Antibody variants against the B5 domain of phenylalanine–tRNA ligase

The target was the B5 domain of the phenylalanine–tRNA ligase beta subunit from Blochmanniella floridana.

Target sequence: PKIKIIKLHRSKLNMILGFYIPDQKIINILTNLGFQVETQGHNWIVSTPSWRFDINIEENVISEIIRIYGYNHIPK

Starting antibody Fv, with VH and VL each numbered sequentially: VH: QITLKESGPTLVKPTQTLTLTCTFSGFSLTTPDKGVSWIRQPPGKALEWLASIDWDDKKSYNPSLKSRLTVTKDTSKNQVVLTMTNMDPVDTATYYCARSDDDIIDYWGQGTLVTVSS VL: DIQMTQSPSSLSTSVGDRVTITCRASQDVKILVAWYQQKPGKAPKLLIYDADKLQSGVASRFSGSGSGTDFTFTISSLQPEDVATYFCQQYKVNLYTFGQGTKLEIK

In silico complex, binder last:
């Protein structure tokens, strides 16, 4: 299985969510899912777990964050 | 369309301070992830990064030149200014300003040749 | 300090040939590598970013690959207008470091 290295942008995450999630919570969500996460400026470099063949692009990573964080935190 | 243009003196004497202005259009340094960088290229040699300033006013400098460099911005005028002290003939180069987006340098000015000579 | 070492320093080949240029980083830069084309008297032009992503408006014959410390830039079929110097550049450690360049000529 091929590990993917994906850049996760704070600006795109915020745009899709419509609200802010603290850095540490994003890091915790992703590491608990098996990603390796490195902070790069305002963004993150994430390495996919070897068993997640369905994670190939940034939008896939963002979907995982939304799923774990839960809709009860989305303002409206 | 995104453009950048370097302006300033083309001839500087040794020990003098060089001040270069980058005037740009087509983007704003108020937009997240945008930045402006200064890069130089001595004739026939490799590119050397000098300094950068980004949208949230973070300034970064080449460690080997840091004591000689200052970068500032005026977002209302779409300008970035580089100051380099104690110029020497080895500093003769074409000086470029360039836009970065997410630290990726994607648009360059035409460059200005600065000659340091007595 | 991080160094970006390109190979070869110069290359002469024929129109239509496949061209390969490599770049080695002295430290792990993940995928944060770009490739530039610079023609004489001109500013560099971005071709590839994030190791393998093609910049908008750039011909599809240009490609990149690699991660970590070893990176490859490829021109699948050399065209006459591709005569230039090519540079790799990392943007992970101490912001920016450029390779020394590879001068590409047509024999």
């Amino acid at each position: 299985p091929k590990i993917k290295i994906i850049k996760l942008h704070r600006s795109k995450l915020n745009m899709i969510l419509g609200f802010y999630i603290p850095d540490q919570k994003i890091i915790n969500i992703l590491t608990n899912l098996g990603f390796q996460v490195e902070t790069q400026g305002h963004n993150w470099i994430v390495s996919t777990p070897s068993w997640r063949f369905d994670i190939n692009i940034e939008e896939n990573v963002i979907s995982e964050i939304i799923r774990i964080y839960g809709y009860n935190h989305i303002p409206k | 369309q995104i453009t950048l243009k370097e302006s300033g003196p083309t001839l500087v004497k040794p020990t003098q301070t060089l001040t270069l202005t980058c005037t740009f259009s087509g983007f704003s340094l108020t937009t997240p992830d945008k930045g402006v960088s200064w890069i130089r290229q001595p004739p026939g040699k490799a590119l050397e990064w000098l300094a950068s300033i980004d949208w949230d006013d973070k300034k970064s400098y080449n460690p080997s030149l840091k004591s000689r460099l200052t970068v500032t911005k005026d977002t209302s005028k779409n300008q970035v200014v580089l100051t380099m002290t104690n110029m020497d003939p080895v500093d003769t180069a074409t000086y470029y300003c360039a836009r970065s987006d997410d630290d990726i340098i994607d648009y360059w000015g035409q460059g200005t040749l600065v000659t340091v000579s007595s | 300090d991080i160094q970006m070492t390109q190979s070869p320093s110069s290359l002469s080949t024929s129109v239509g040939d496949r061209v390969t240029i490599t770049c080695r980083a002295s430290q792990d830069v993940k995928i944060l590598v770009a490739w530039y084309q610079q023609k004489p008297g001109k500013a560099p032009k971005l071709l590839i970013y994030d190791a393998d992503k093609l910049q908008s408006g750039v011909a599809s014959r240009f490609s990149g690959s690699g991660s970590g410390t070893d990176f490859t830039f490829t021109i699948s079929s050399l065209q006459p207008e591709d005569v230039a110097t090519y540079f790799c550049q990392q943007y992970k450690v101490n912001l920016y470091t450029f390779g020394q360049g590879t001068k590409l000529e047509i024999k």

None of these binders was made or assayed; all structures and binding effects were computed.

My guess from the prediction was that VH D103E with VH I105L left binding about unchanged. Neither original CDR-H3 residue had a lasting hold on the target; Glu103 only grazed target Gln40, and Leu105 stayed unengaged. Elsewhere, VH Asp33 settled against target His42, while VH Asp102 lost its salt bridge to target Lys7. The starting design was kept.

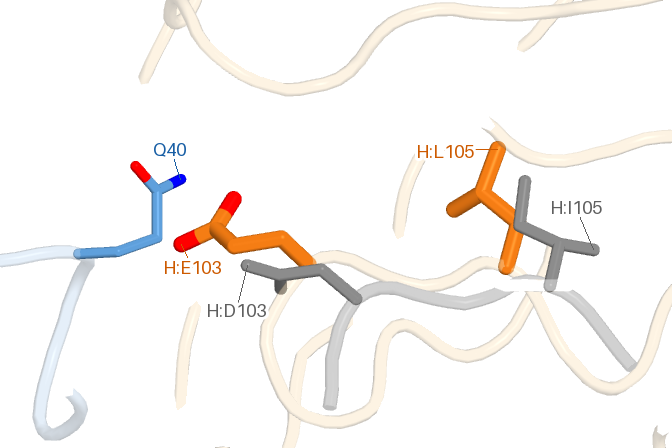
VH D103E and I105L are shown with target Gln40, with old side chains in gray, new ones in orange and the target residue in blue. Here and below, any dashes link polar atoms that lie close in one sampled model; the discussion ignores those that don't recur across predictions.

Honestly, the VH D33Y mutant looked like an improvement in predicted binding. In CDR-H1, Asp33 had lacked a consistent partner, whereas Tyr33 lay against target His42. Target Lys7 gained contact with VL Leu32 and lost its salt bridge to VH Asp102. The benefit could have come from adding the ring or from removing the carboxylate. This became the best design so far.

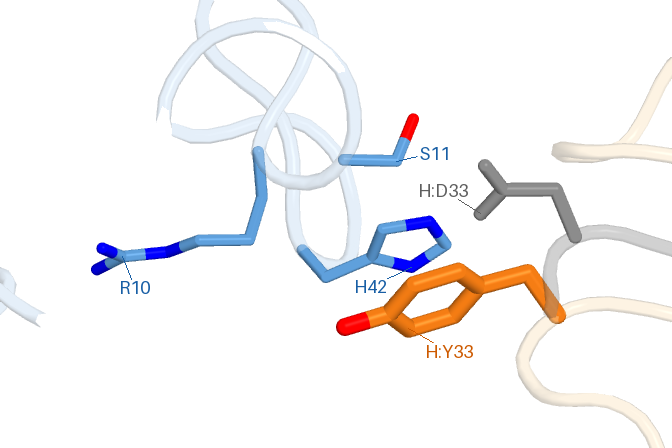
VH D33Y is shown with target Arg10, Ser11 and His42.

With VH I104H and VL I31P on the binder, predicted affinity fell far below that of the best design so far. VH Ile104 had brushed target Lys7, and VL Ile31 had made a hydrophobic contact with target Ile5. The mutant could not be placed reliably, so its contacts were unknown. Proline may have distorted CDR-L1, but either swap could have been responsible, and both were dropped.

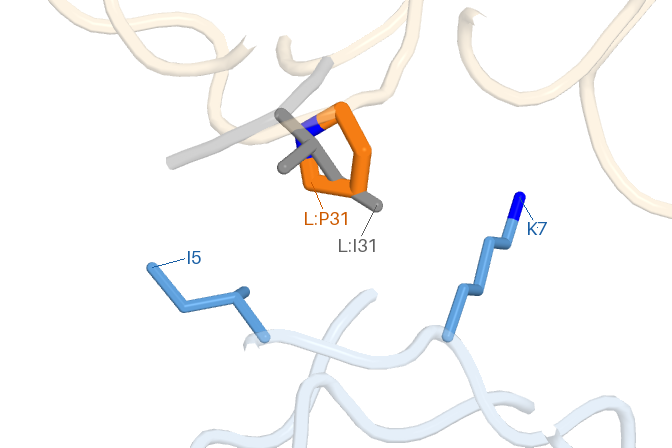
VL I31P is shown with target Ile5 and Lys7.

My reading was that VH D103E alone left predicted binding much as it was. Glutamate, one methylene longer than the unengaged aspartate, reached target Gln40 and formed a hydrogen bond. That bond may have done little more than repay the cost of displacing water. The swap was not kept.

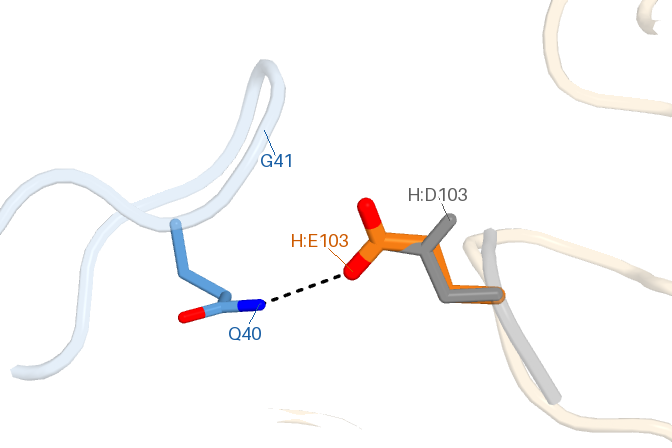
VH D103E is shown with target Gln40 and Gly41.

Frankly, the VL K92A mutant looked like a large step backward in modelled binding. Lys92, in CDR-L3, had formed a salt bridge with target Glu38, and the short, uncharged alanine found no partner. This suggested that a long, positive side chain suited the position, and lysine stayed.

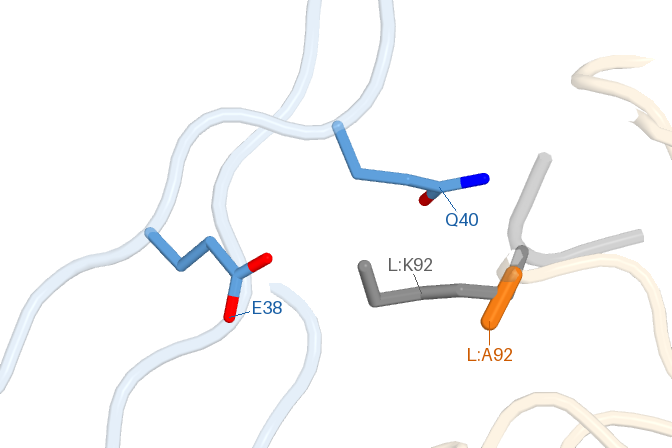
VL K92A is shown with target Glu38 and Gln40.

With VL L32Q and Y91D, computed affinity roughly matched that of the best design so far. Gln32 preserved the leucine's contacts with target Gln40 and Ile45 but not Lys7. Asp91 only skimmed target Gln40, to which the Tyr91 backbone had been hydrogen-bonded. VH Asp102 gained a contact with target His9 and a hydrogen bond to target Ser11, perhaps offsetting those losses. Neither swap was retained.

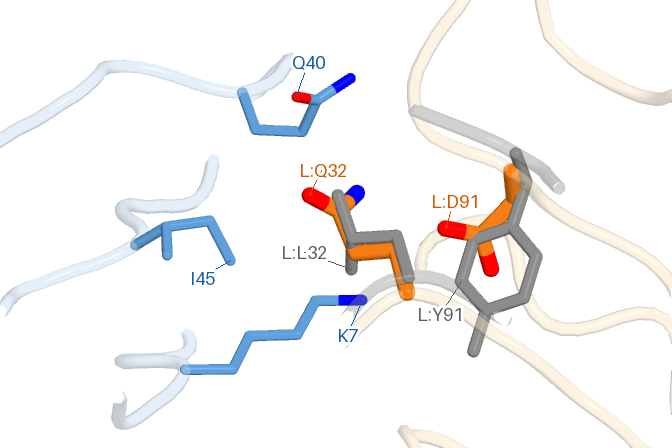
VL L32Q and Y91D are shown with target Lys7, Gln40 and Ile45.

My guess from the prediction was that VH I104V with VL Y91R weakened binding. Valine, like isoleucine, merely brushed target Lys7. Arg91 kept the backbone hydrogen bond to target Gln40 but brought a positive charge near that same lysine, which lost its contact with VL Leu32. Repulsion was a plausible cause, though the swaps were not separated. Both were discarded.

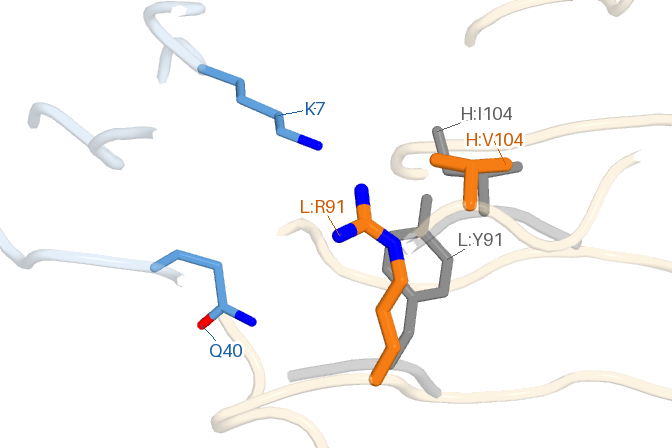
VL Y91R and VH I104V are shown with target Lys7 and Gln40.

The mutant combining VH D102P and VL Y91R honestly looked like a major setback for predicted binding. Asp102 had rested against target His42 and hydrogen-bonded to it and to target Asn43; proline, with no polar side chain, only grazed Asn43. Arg91 preserved the backbone bond to target Gln40. VH Tyr33 gained contact with target Arg10, and VH Asp103 a salt bridge to target Lys7, but these apparently could not compensate. The pair was dropped.

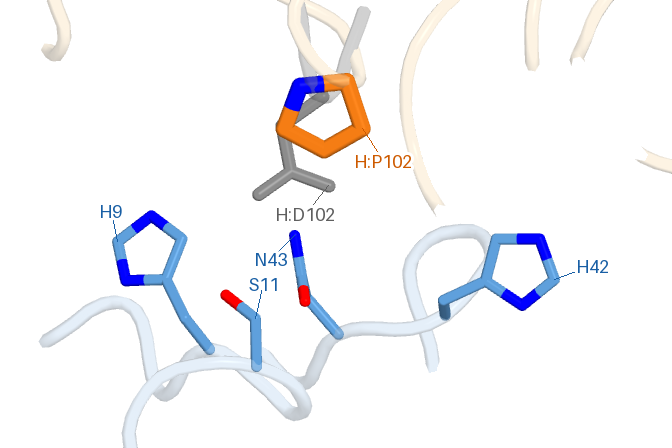
VH D102P is shown with target His9, Ser11, His42 and Asn43.

With VH D103E and VL V93G, predicted affinity rose above that of the best design so far. Neither old residue had engaged the target consistently. Glu103 now lay along target Gln40 and hydrogen-bonded to it and to the backbone of target Gly41, while the Gly93 backbone also bonded to Gln40. Since D103E alone had been neutral, the gain seemed to need the glycine, whose flexibility may have let CDR-L3 fit more closely. Both swaps were carried forward.

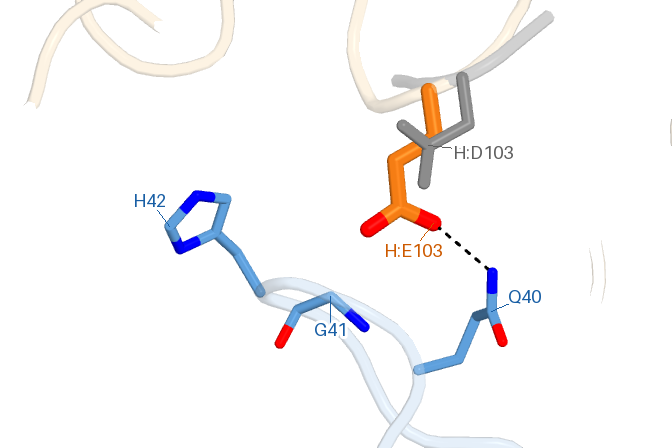
VH D103E is shown with target Gln40, Gly41 and His42.

My reading was that VH E103N with VL K30I greatly weakened predicted binding. The shorter Asn103 lost the hydrogen bonds to target Gln40 and Gly41 and scarcely reached the glutamine. Ile30, in CDR-L1, kept the lysine's contact with target Ile45 and added one with target Glu38. Lost reach was a reasonable explanation, although the isoleucine could have contributed. Neither swap was kept.

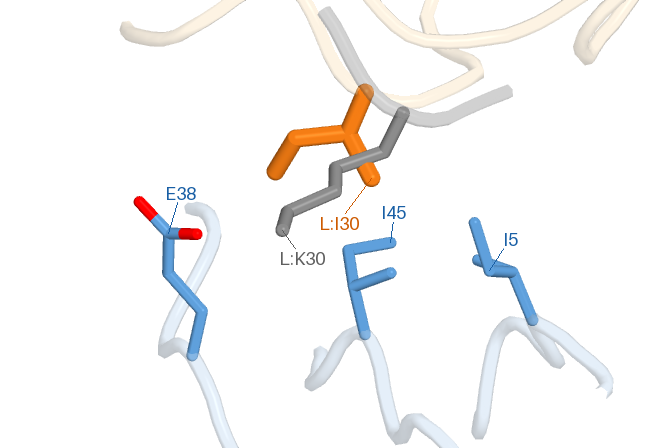
VL K30I is shown with target Ile5, Glu38 and Ile45.

Honestly, the VL K30Y mutant looked like a wash in the predictions. Tyrosine leaned on target Ile45, as lysine had, and also on target Glu38, which lost its salt bridge to VL Lys92. The added packing may have balanced the lost charge pair. VL Lys30 stayed.

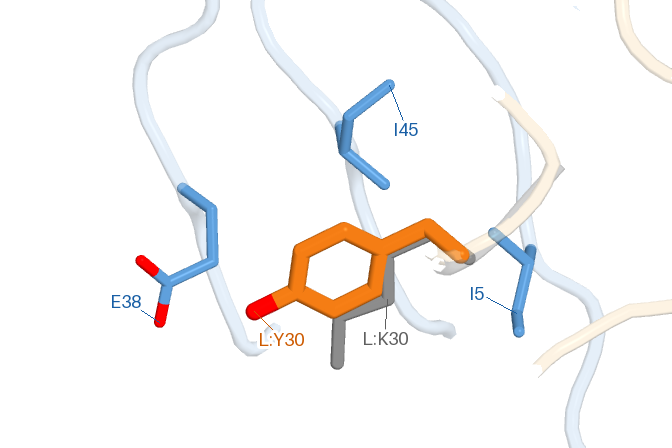
VL K30Y is shown with target Ile5, Glu38 and Ile45.

With VH E103Q, modelled affinity stayed about level with the best design so far. Glutamine reproduced the glutamate's packing against target Gln40 and its hydrogen bonds to that residue and the target Gly41 backbone, although VH Tyr33 lost touch with target Ser11. Length and hydrogen bonding thus seemed to matter more here than charge. Glutamate was retained.

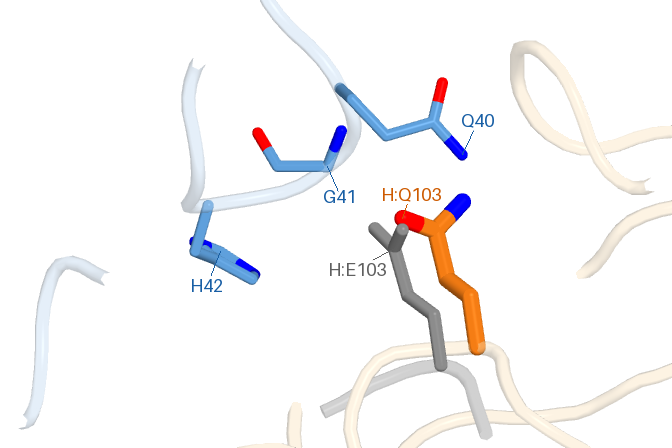
VH E103Q is shown with target Gln40, Gly41 and His42.

My guess from the prediction was that VH D102Y with VL D50N weakened binding severely. Asp102 had hydrogen-bonded to target Asn43, and Asp50, in CDR-L2, had lain against target Lys7 in a salt bridge. Neutral asparagine could not supply that charge, but no dependable model of the complex emerged, so the contacts could not settle the cause. Both aspartates stayed.

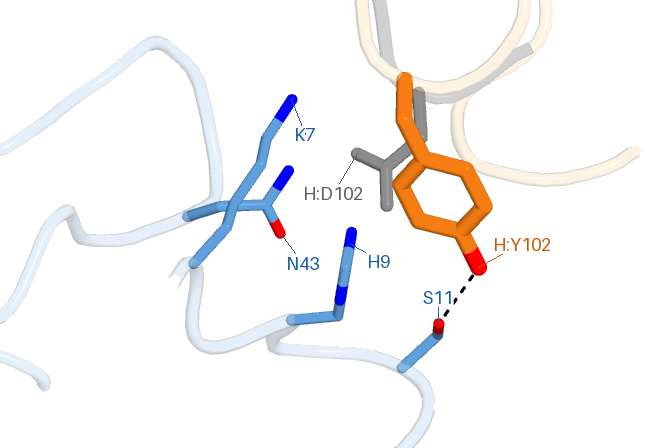
VH D102Y is shown with target Lys7, His9, Ser11 and Asn43.

The mutant pairing VH D102Y with VL K30F frankly looked like a long step backward in computed binding. Tyr102 traded the hydrogen bond to target Asn43 for one to Ser11 and pressed against target His9 and Asn43. Phe30 kept contact with target Ile45 and added Glu38. Meanwhile, VL Asp50 lost its packing against target Lys7, and VL Lys92 its salt bridge to target Glu38. The bulky rings may have disturbed their neighbours, and neither was adopted.

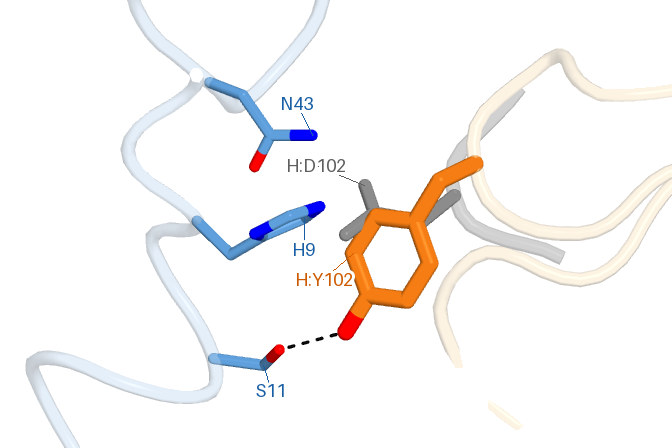
VH D102Y is shown with target His9, Ser11 and Asn43.

With VH D102R alone, predicted affinity decreased relative to the best design so far. Arginine hydrogen-bonded to target Ser11 instead of Asn43, and VL Asp50 again lost its packing against target Lys7. This isolated swap suggested that a short, acidic side chain fitted the site better, in keeping with the proline and tyrosine mutants. Aspartate remained.

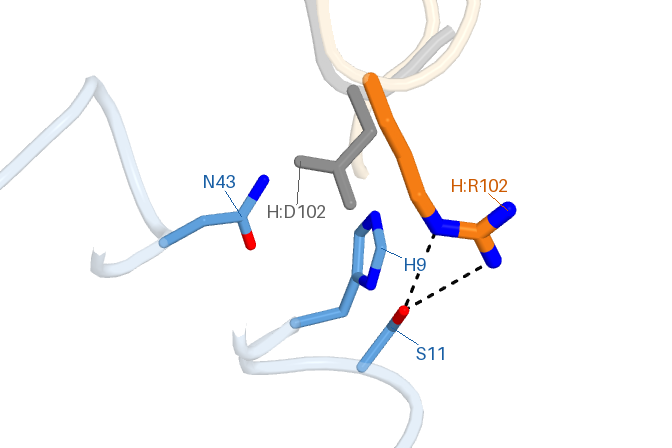
VH D102R is shown with target His9, Ser11 and Asn43.

My reading was that VH Y33G with VL K92R strengthened predicted binding. Tyr33 had rested on target Ser11 and His42, whereas glycine only skimmed the histidine. Arg92 preserved the salt bridge to target Glu38. VH Asp102 gained a hydrogen bond to target His42, and VH Glu103 lost its bond to target Gln40. Glycine may have made room near His42, or arginine may have paired better with Glu38, but neither was examined alone. Both were kept.

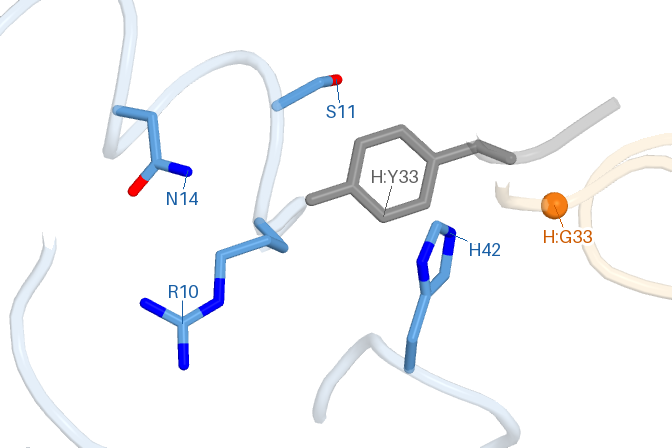
VH Y33G is shown with target Arg10, Ser11, Asn14 and His42.

The best design overall differed from the start by VH D33G and D103E and by VL K92R and V93G. It was predicted to bind far better than the starting design, and its interface was modelled with confidence.

Final sequence: VH: QITLKESGPTLVKPTQTLTLTCTFSGFSLTTPGKGVSWIRQPPGKALEWLASIDWDDKKSYNPSLKSRLTVTKDTSKNQVVLTMTNMDPVDTATYYCARSDDEIIDYWGQGTLVTVSS VL: DIQMTQSPSSLSTSVGDRVTITCRASQDVKILVAWYQQKPGKAPKLLIYDADKLQSGVASRFSGSGSGTDFTFTISSLQPEDVATYFCQQYRGNLYTFGQGTKLEIK

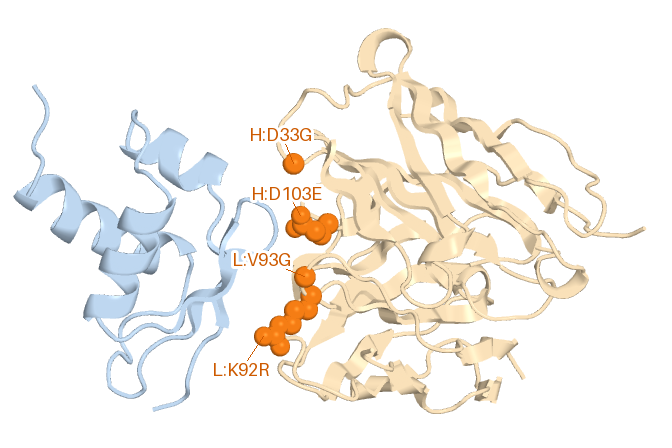
The final complex is shown with the target in pale blue, the binder in pale orange and the side chains that differ from the start as orange spheres.

For this target, the predictions favored complementary charges around a modest hydrophobic patch. A long, basic side chain at VL 92 paired with target Glu38, and the acidic VL Asp50 with target Lys7. In CDR-L1, the aliphatic Ile31 covered target Ile5, while VL Lys30 and Leu32 covered target Ile45. At VH 102, a short aspartate bonded to target His42 and Asn43, and every mutant that replaced it fared worse.

Target Gln40 was met by VL Leu32 and by backbone hydrogen bonds from VL Tyr91 and Gly93. The favored combination there was glycine at VL 93 with a long, polar glutamate or glutamine at VH 103, while VH 33 did not need a ring. The predictions argued against alanine at VL 92 and arginine at VH 102. Less certainly, because the swaps came in pairs, they also disfavored proline or tyrosine at VH 102, a positive charge at VL 91, proline at VL 31, and asparagine at VL 50 or VH 103.